The surface covered by this antibody Fv consisted of a short helix, the long loop after it and the edge of a nearby strand. It belonged to an Ada DNA repair metal-binding domain-containing protein from Nitrosopumilaceae. Nothing was measured at the bench: all structures and effects on binding were computed.

Target sequence: MYHASQIFGGLKMAGYLGDAKSKLVHHLACKKKECDIYNIDMKHRQYFTPDILEQATNQGFIPCKFCIQH

Starting Fv: VH: EVQLVESGGGLVKPGGSLRLSCAASGFTFSNYAMNWVRQAPGKGLEWVGRIFTKANGGPTDYAAPVKGRFTISRDDSKNTLYLQMNSLKSEDTAVYYCTTMNYSVNPKSLADYWGQGTLVTVSS VL: QSVLTQPPSVSGAPGQRVTISCTGSSSNTGDLFFVYWYQQLPGTAPKLIIYGDTNRPSGVPDRFSASKSGPSASLAITGLQAEDEADYYCQSFDTSRGGAVVFGTGTKVTVL

A model of the two together, with the target as the first chain:
Amino acid sequence: MYHASQIFGGLKMAGYLGDAKSKLVHHLACKKKECDIYNIDMKHRQYFTPDILEQATNQGFIPCKFCIQH
Amino acid sequence: EVQLVESGGGLVKPGGSLRLSCAASGFTFSNYAMNWVRQAPGKGLEWVGRIFTKANGGPTDYAAPVKGRFTISRDDSKNTLYLQMNSLKSEDTAVYYCTTMNYSVNPKSLADYWGQGTLVTVSS
Amino acid sequence: QSVLTQPPSVSGAPGQRVTISCTGSSSNTGDLFFVYWYQQLPGTAPKLIIYGDTNRPSGVPDRFSASKSGPSASLAITGLQAEDEADYYCQSFDTSRGGAVVFGTGTKVTVL
């Protein structure tokens, strides 16, 4: 089973990444060091289909203020 | 039109059990994490717990005072959220709300849906 | 547990301005999470009136405004009206408890 970002041509970067431990969602193109994304355990990484913020927030992921604008 | 309707509240003795239901309509229930929020009479809002979507495996989170006593479940085929409450205590007396709670920061996708609440009274 | 502290009550005459503070600990304040505000009219479910620290949903009057500075958030109601008499809650999340939802202690607004 693939996330949408993984079905597009190999090297496509995901737009959003959820952390099942913290329940945060991060915007990968806008990530900051404060997001601490590289330390998210691989088993807690969650991708979304479709790969849009609303998919994550509807599912109960909390927008990270460092990388999610508004 | 979105509706969330809680039911199953009532009077129960300490140590007893009760199951609440929340019937959802007007939105695609299976796409949303769902929350229970309670409010003791004359007191503030208190989050009880959350269940994620089945697409995420349906994990649950609970507030510390209810962990181990309460169980949240969902049946997407019936568009229904449940709260099983065991080992009830007087401090569990409250109106219980079913809600999507809005996590969104996008004005086009706000999901601020709440039921009317159902009263649970735990009293000798 | 994490607490978002609000004054228990504020009051004002019609047409006046009232403010409600919301202050939390480091785990449920600061830079990770947005702050949300809810209005609860007597006998009703809460209603979202501020999201994303400062934004109003469609249909919420512009006399409601919010701000955030460091660990503190504030809701202001200008041009106070009788229908604004309600309980108000800030809401955010607690990192130390896996993103648990945290409500403020609540503020009753009384219109004199």

Numbering ran sequentially along each chain. Initially, the heavy chain covered target Glu54, Asn58 and Gln59 on the helix and reached Lys23 on the strand. The light chain lay over target Leu24 and the loop from Ile62 onward. Each round altered the parent sequence, meaning the best design so far.

Round 1 combined heavy-chain Phe52→Val and Ser109→Pro. The phenylalanine, in CDR-H2, had rested against target Lys23 and Gly60, and the serine, in CDR-H3, against Glu54. The predicted effect on binding was negative. Valine only grazed target Gln59, and proline made no lasting contact. Giving up packing at both sites may have been the cost, although proline could also have distorted its loop.

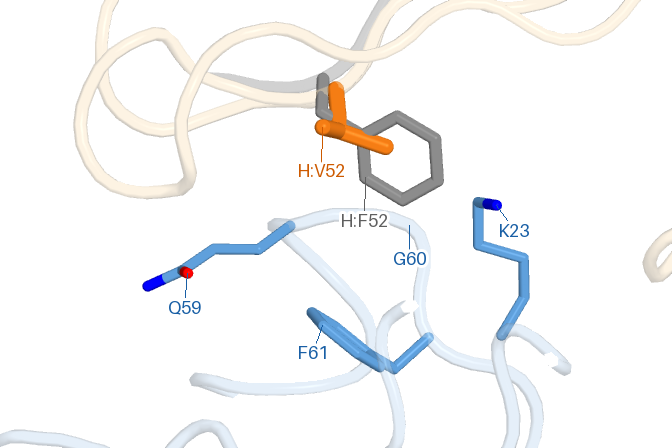
Heavy-chain Phe52→Val near target Lys23, Gln59 and Gly60, with the old side chain gray, the new one orange and target residues blue. Only one of the repeated predictions is pictured each time, with dashes for its possible hydrogen bonds; the description keeps to bonds found in a majority of the models.

Round 2 paired heavy-chain Ala33→Asn with light-chain Gly99→Tyr. The CDR-H1 alanine had touched target Gln59 and shared a backbone hydrogen bond with Asn58, while the CDR-L3 glycine had brushed Ser22 and Ile62. The pair seemed to diminish predicted affinity greatly. The complex could not be modelled reliably, so crowding by the larger side chains remained only a guess.

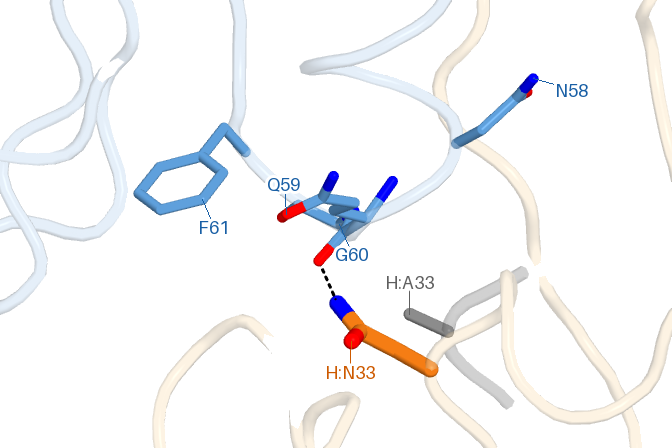
Heavy-chain Ala33→Asn beside target Asn58 and Gln59.

Round 3 introduced heavy-chain Arg50→Lys and Phe52→Leu in CDR-H2. The arginine had skimmed target Lys23 and Ile62, and the phenylalanine had covered Lys23 and Gly60. With these mutations, the Fv was expected to bind more loosely. Lysine remained a marginal contact and leucine still met target Lys23, but the salt bridge from heavy-chain Asp61 to that residue disappeared, a plausible cause of the decline.

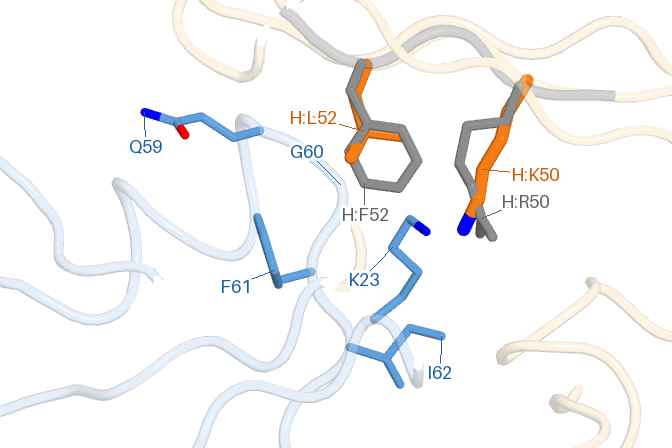
Heavy-chain Arg50→Lys and Phe52→Leu near target Lys23, Gly60 and Ile62.

Round 4 tested heavy-chain Ser104→Asn and light-chain Phe34→Met. The serine had scarcely reached target Thr57, whereas the CDR-L1 ring had lain against Pro63, Lys65 and His70. The computed outcome was a less stable complex. Asparagine hydrogen-bonded to target Thr57 and methionine kept the ring's partners, but light-chain Asp53 lost its salt bridge to target Lys65. A flexible side chain perhaps supported this loop less well than a flat ring.

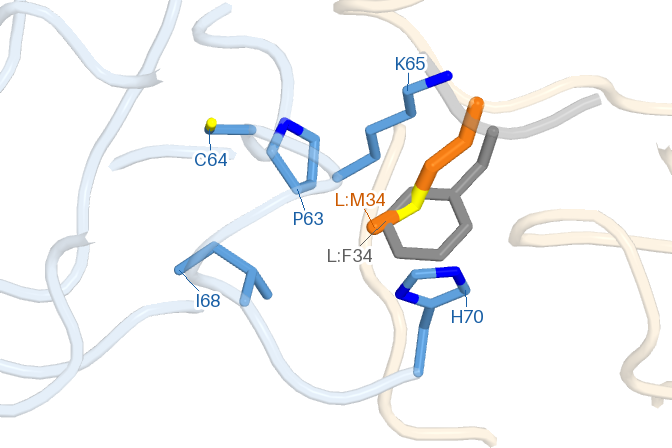
Light-chain Phe34→Met near target Pro63, Lys65 and His70.

Round 5 made heavy-chain Arg50→Tyr and Tyr103→Gly. The arginine had only grazed target Lys23 and Ile62, while the CDR-H3 tyrosine had covered Gly60 and Ile62. The modelled effect on binding was strongly negative. The new tyrosine hydrogen-bonded to target Lys23, which lost its salt bridge to heavy-chain Asp61, and glycine merely brushed target Thr57. The broken charge pair or an emptier, more flexible CDR-H3 could have been responsible.

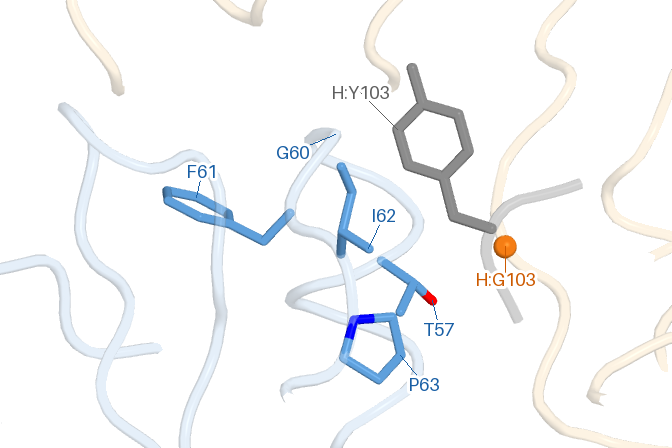
Heavy-chain Tyr103→Gly near target Thr57, Gly60 and Ile62.

Round 6 brought heavy-chain Ala33→Ile and Tyr103→Pro, replacing the alanine beside target Asn58 and Gln59 and the ring over Gly60 and Ile62. These mutations appeared to reduce predicted affinity sharply. No trustworthy arrangement of the complex emerged, leaving the new contacts unknown. A branched side chain close to the helix, or proline's constraint on CDR-H3, might have spoiled the fit.

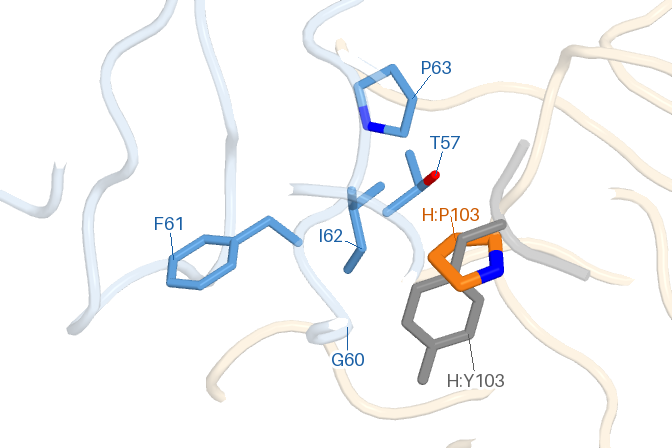
Heavy-chain Tyr103→Pro with target Gly60, Phe61 and Ile62.

Round 7 combined heavy-chain Phe52→Leu and Val105→Ile. The phenylalanine had contacted target Lys23 and Gly60, and the CDR-H3 valine had contacted His70. Once both were in place, the Fv was predicted to bind more tightly, and this became the parent sequence. Leucine preserved the ring's contacts, while isoleucine settled against target Leu53, a likely better hydrophobic match. Since the same leucine had appeared in the unfavorable round 3, the accompanying mutation evidently mattered.

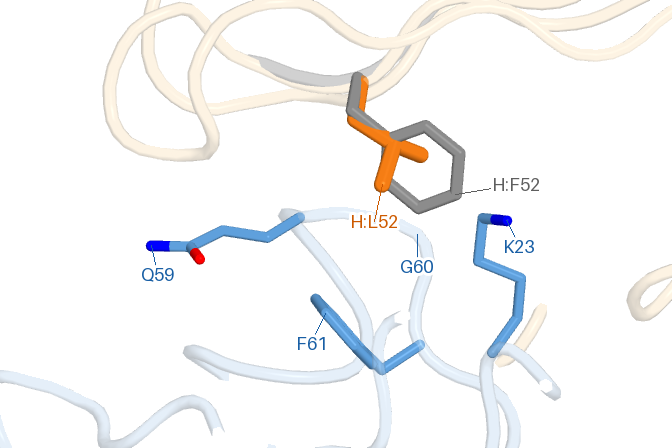
Heavy-chain Phe52→Leu beside target Lys23 and Gly60.

Round 8 tried heavy-chain Thr53→Met and light-chain Leu32→Phe. The threonine had touched target Gln59, and the leucine had lain against Leu24 and Phe66, its backbone bonded to that of Lys65. The predicted outcome was a greatly destabilized complex. Methionine still met target Gln59. Phenylalanine kept the backbone bond but exchanged target Leu24 for Cys64, suggesting that the ring bridged strand and loop less well.

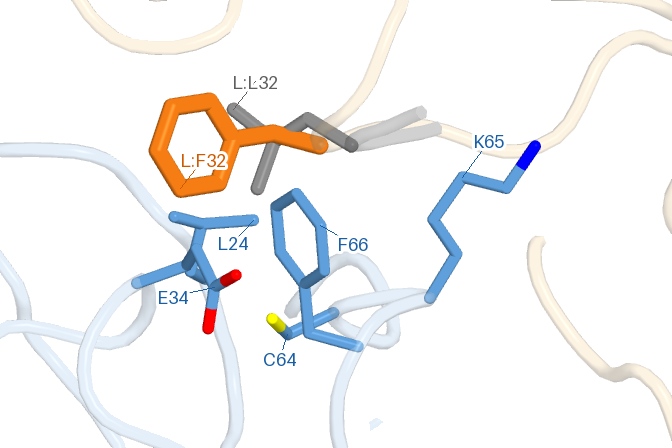
Light-chain Leu32→Phe among target Leu24, Cys64, Lys65 and Phe66.

Round 9 made heavy-chain Leu52→Pro and Ser109→Asn, where leucine had met target Lys23 and Gly60 and serine had met Glu54. The computed effect on binding was neutral, and the parent sequence stayed. Proline only skimmed target Gln59, but asparagine retained Glu54 and added a hydrogen bond to Asn58. A gain on the helix may have offset the lost packing.

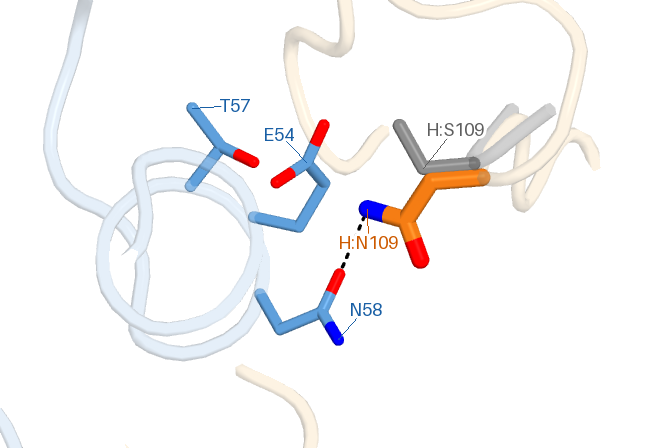
Heavy-chain Ser109→Asn near target Glu54, Thr57 and Asn58.

Round 10 introduced heavy-chain Thr53→Ser and Ala55→Thr in CDR-H2. The threonine had leaned on target Gln59, and the alanine had sat at the fringe of Gln46 and Gln59. The pair seemed to leave predicted affinity intact and was not kept. Both new residues made only glancing contacts, so this edge apparently tolerated small polar side chains.

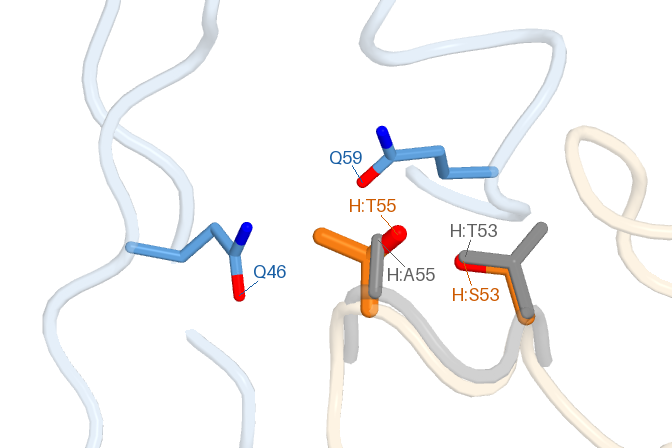
Heavy-chain Thr53→Ser and Ala55→Thr near target Gln46 and Gln59.

Round 11 paired heavy-chain Ala55→Ser, at that same fringe, with light-chain Phe34→Asn, whose original ring had covered target Pro63 and Lys65. This variant was expected to bind far more loosely. Asparagine hydrogen-bonded to the backbone of target Pro63, but Lys65 lost both its backbone bond to light-chain Leu32 and its salt bridge to light-chain Asp53. Removing the ring probably unsettled the surrounding contacts, though its effect was not isolated.

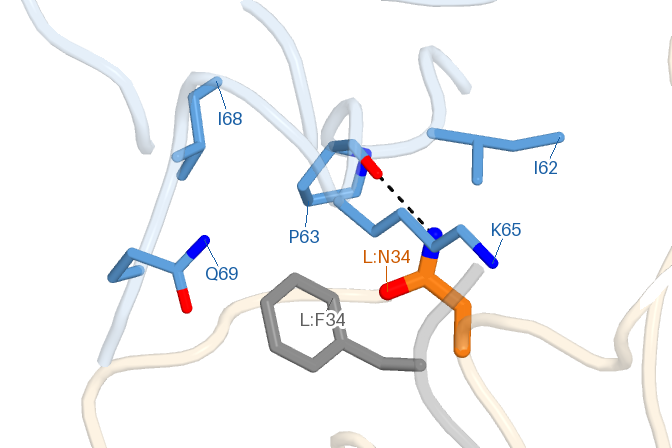
Light-chain Phe34→Asn beside target Pro63 and Lys65.

Round 12 tested heavy-chain Tyr103→Arg and light-chain Phe33→Met. The tyrosine had touched target Gly60 and Ile62, and the phenylalanine Leu24 and Ile62. The modelled outcome was a complex of about unchanged stability, so the parent sequence remained. Methionine kept both partners, while arginine only brushed target Thr57 and Pro63. New contacts, including a hydrogen bond from heavy-chain Asn102 to target Thr57, may have compensated.

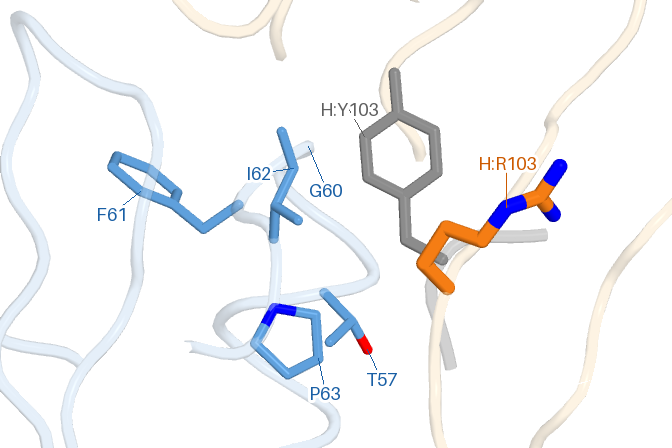
Heavy-chain Tyr103→Arg near target Thr57, Ile62 and Pro63.

Round 13 combined heavy-chain Ala111→Lys and light-chain Phe34→Tyr. The CDR-H3 alanine had made no consistent contact, and the phenylalanine had rested on target Pro63 and Lys65. The predicted effect on binding was positive, and both mutations entered the parent sequence. Lysine formed a salt bridge with target Glu54. Tyrosine kept the ring's packing, reached target His70 and hydrogen-bonded to the backbone of Ile68. Either could have helped, since each added a polar interaction without surrendering its own contacts.

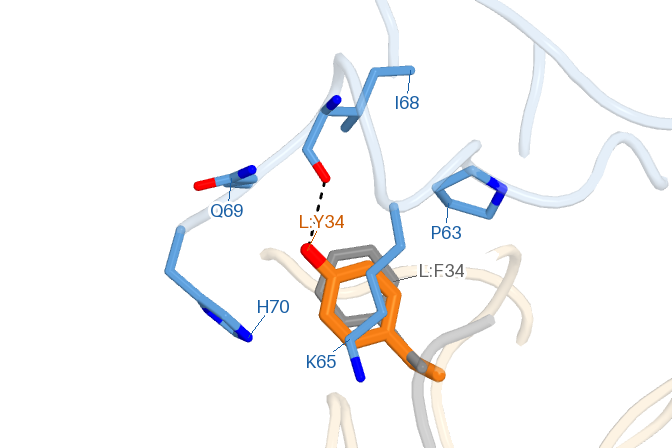
Light-chain Phe34→Tyr among target Pro63, Lys65, Ile68 and His70.

Round 14 made light-chain Asn55→Arg and Gly98→Asp. The CDR-L2 asparagine had hydrogen-bonded to target His70, and the CDR-L3 glycine's backbone to Lys23. The mutations appeared to leave computed affinity as it was and were not carried forward. Arginine lay against target His70, and aspartate formed a salt bridge with Lys21. Exposed charge pairs often gain little over contact with water, which might explain the even trade.

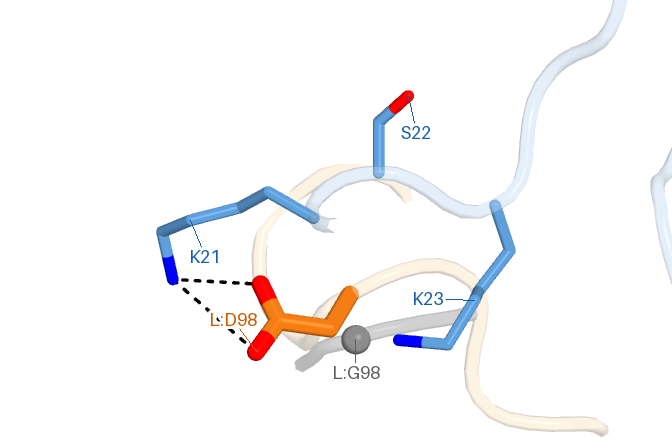
Light-chain Gly98→Asp near target Lys21, Ser22 and Lys23.

Round 15 introduced heavy-chain Tyr103→Glu and Ile105→Asn. The tyrosine had spanned target Thr57, Gly60 and Ile62, while the isoleucine had lightly touched Ile68, Gln69 and His70. With this pair, the Fv was predicted to bind much more loosely. Yet glutamate kept the ring's partners and added target Phe61, and asparagine met His70. Contacts alone did not explain the result; burying a carboxylate against a largely nonpolar patch was one possible penalty.

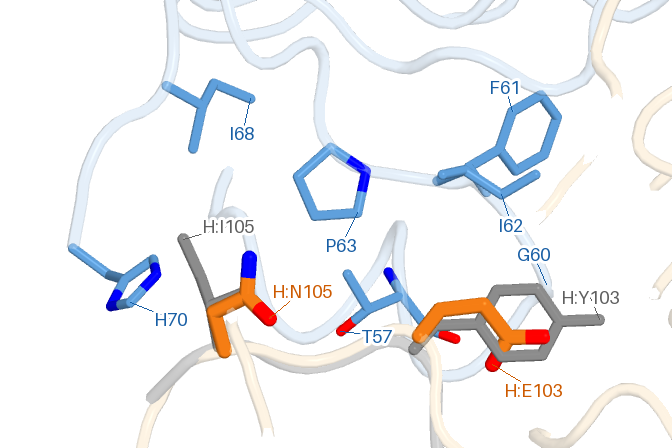
Heavy-chain Tyr103→Glu and Ile105→Asn near target Thr57, Phe61, Ile62 and His70.

Round 16 paired heavy-chain Thr53→Ile with light-chain Phe33→Pro. The threonine had contacted target Gln59, and the phenylalanine by then only grazed Ile62 and Lys65. The computed outcome was a more stable complex, which became the parent sequence. The new isoleucine stayed on target Gln59 and proline hardly reached Lys65, but heavy-chain Ile105 gained packing against target Pro63 and Gln69. The benefit may have been indirect, perhaps through a stiffer CDR-L1.

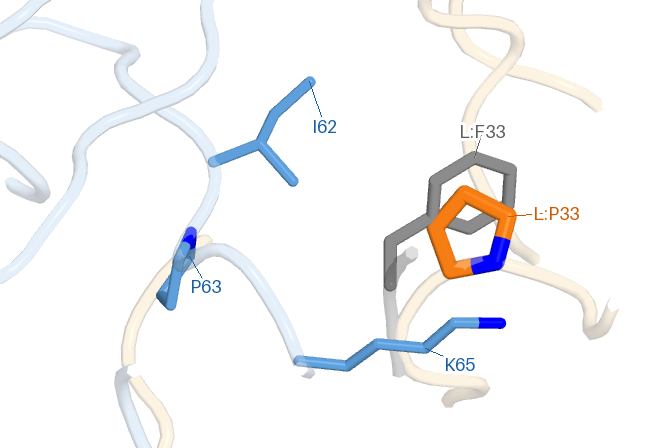
Light-chain Phe33→Pro near target Ile62, Pro63 and Lys65.

Round 17 tried heavy-chain Tyr103→Arg and light-chain Tyr34→Ile. The first ring had covered target Thr57, Gly60 and Ile62; the second had met Pro63, Lys65 and His70 and bonded to the Ile68 backbone. The expected effect on binding was severely negative. Both replacements made only faint contact, and heavy-chain Lys111 lost its salt bridge to target Glu54. The arginine's tolerance in round 12 pointed toward the light-chain mutation, although the parent sequence had since changed.

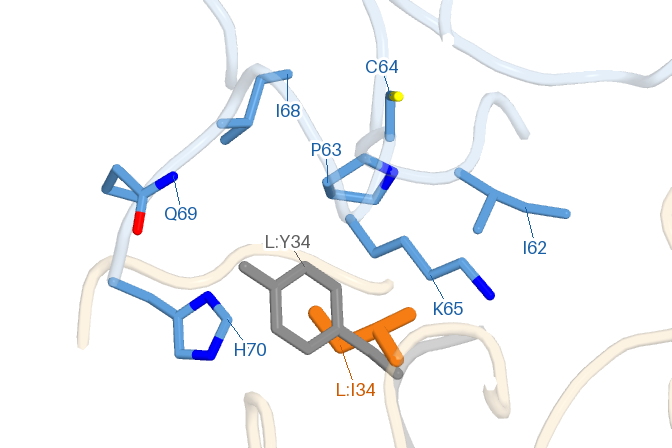
Light-chain Tyr34→Ile among target Pro63, Lys65, Ile68 and His70.

Round 18 combined heavy-chain Tyr103→Phe and light-chain Thr95→Asn. The tyrosine had lain across target Thr57, Gly60 and Ile62, and the CDR-L3 threonine against Leu24. The pair seemed to diminish modelled affinity greatly. Phenylalanine lost target Thr57, asparagine stayed on Leu24, and the salt bridge between heavy-chain Lys111 and target Glu54 broke. The missing hydroxyl may have shifted CDR-H3, or the amide may have suited its nonpolar neighbor poorly.

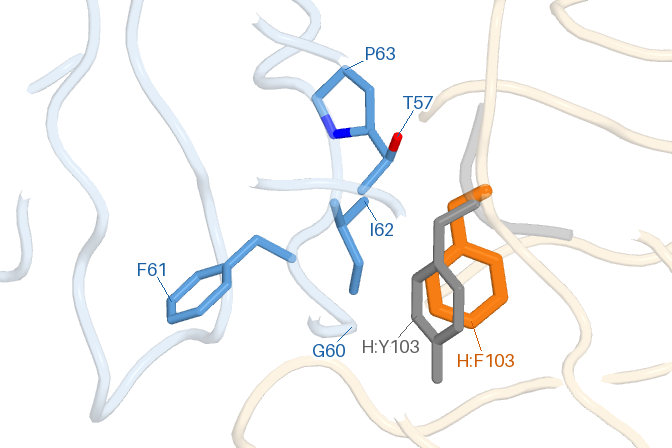
Heavy-chain Tyr103→Phe near target Thr57, Gly60 and Ile62.

The best design overall came from round 16. It carried heavy-chain Phe52→Leu, Thr53→Ile, Val105→Ile and Ala111→Lys, with light-chain Phe33→Pro and Phe34→Tyr. It was predicted to bind far better than the starting Fv, and its interface was modelled with confidence.

Final Fv: VH: EVQLVESGGGLVKPGGSLRLSCAASGFTFSNYAMNWVRQAPGKGLEWVGRILIKANGGPTDYAAPVKGRFTISRDDSKNTLYLQMNSLKSEDTAVYYCTTMNYSINPKSLKDYWGQGTLVTVSS VL: QSVLTQPPSVSGAPGQRVTISCTGSSSNTGDLPYVYWYQQLPGTAPKLIIYGDTNRPSGVPDRFSASKSGPSASLAITGLQAEDEADYYCQSFDTSRGGAVVFGTGTKVTVL

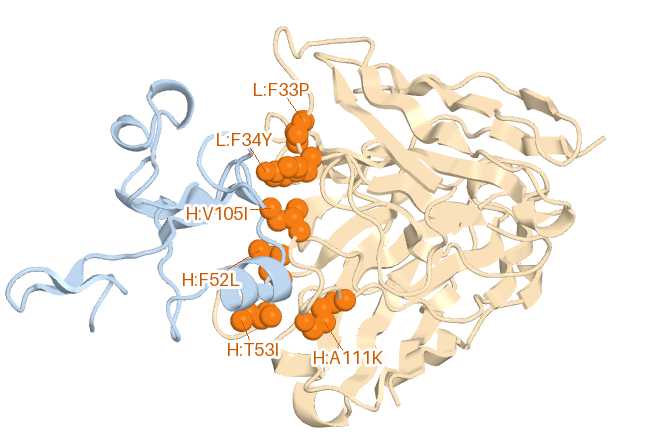
The whole final complex, with the target pale blue, the Fv pale orange and side chains that differ from the start as orange spheres.

Along the target's long loop, the predictions favored an aromatic ring at light-chain position 34, best a tyrosine able to cover target Pro63, Lys65 and His70 and bond to the Ile68 backbone. They also favored heavy-chain Tyr103 over target Thr57, Gly60 and Ile62. Aliphatic side chains served at heavy-chain positions 52, 53 and 105, facing target Lys23, Gln59 and the loop's end, respectively. Complementary charges flanked this packing, with heavy-chain Lys111 opposite target Glu54 and heavy-chain Asp61 opposite target Lys23. Heavy-chain Ala33 and light-chain Leu32 and Gly99 supplied backbone hydrogen bonds.

The predictions disfavored variants that enlarged those backbone-bonding residues, removed the ring at light-chain position 34 or broke either flanking salt bridge. Replacing heavy-chain Tyr103 was neutral at best. Because mutations always came in pairs, these preferences were inferences from combinations, firmest where several rounds agreed.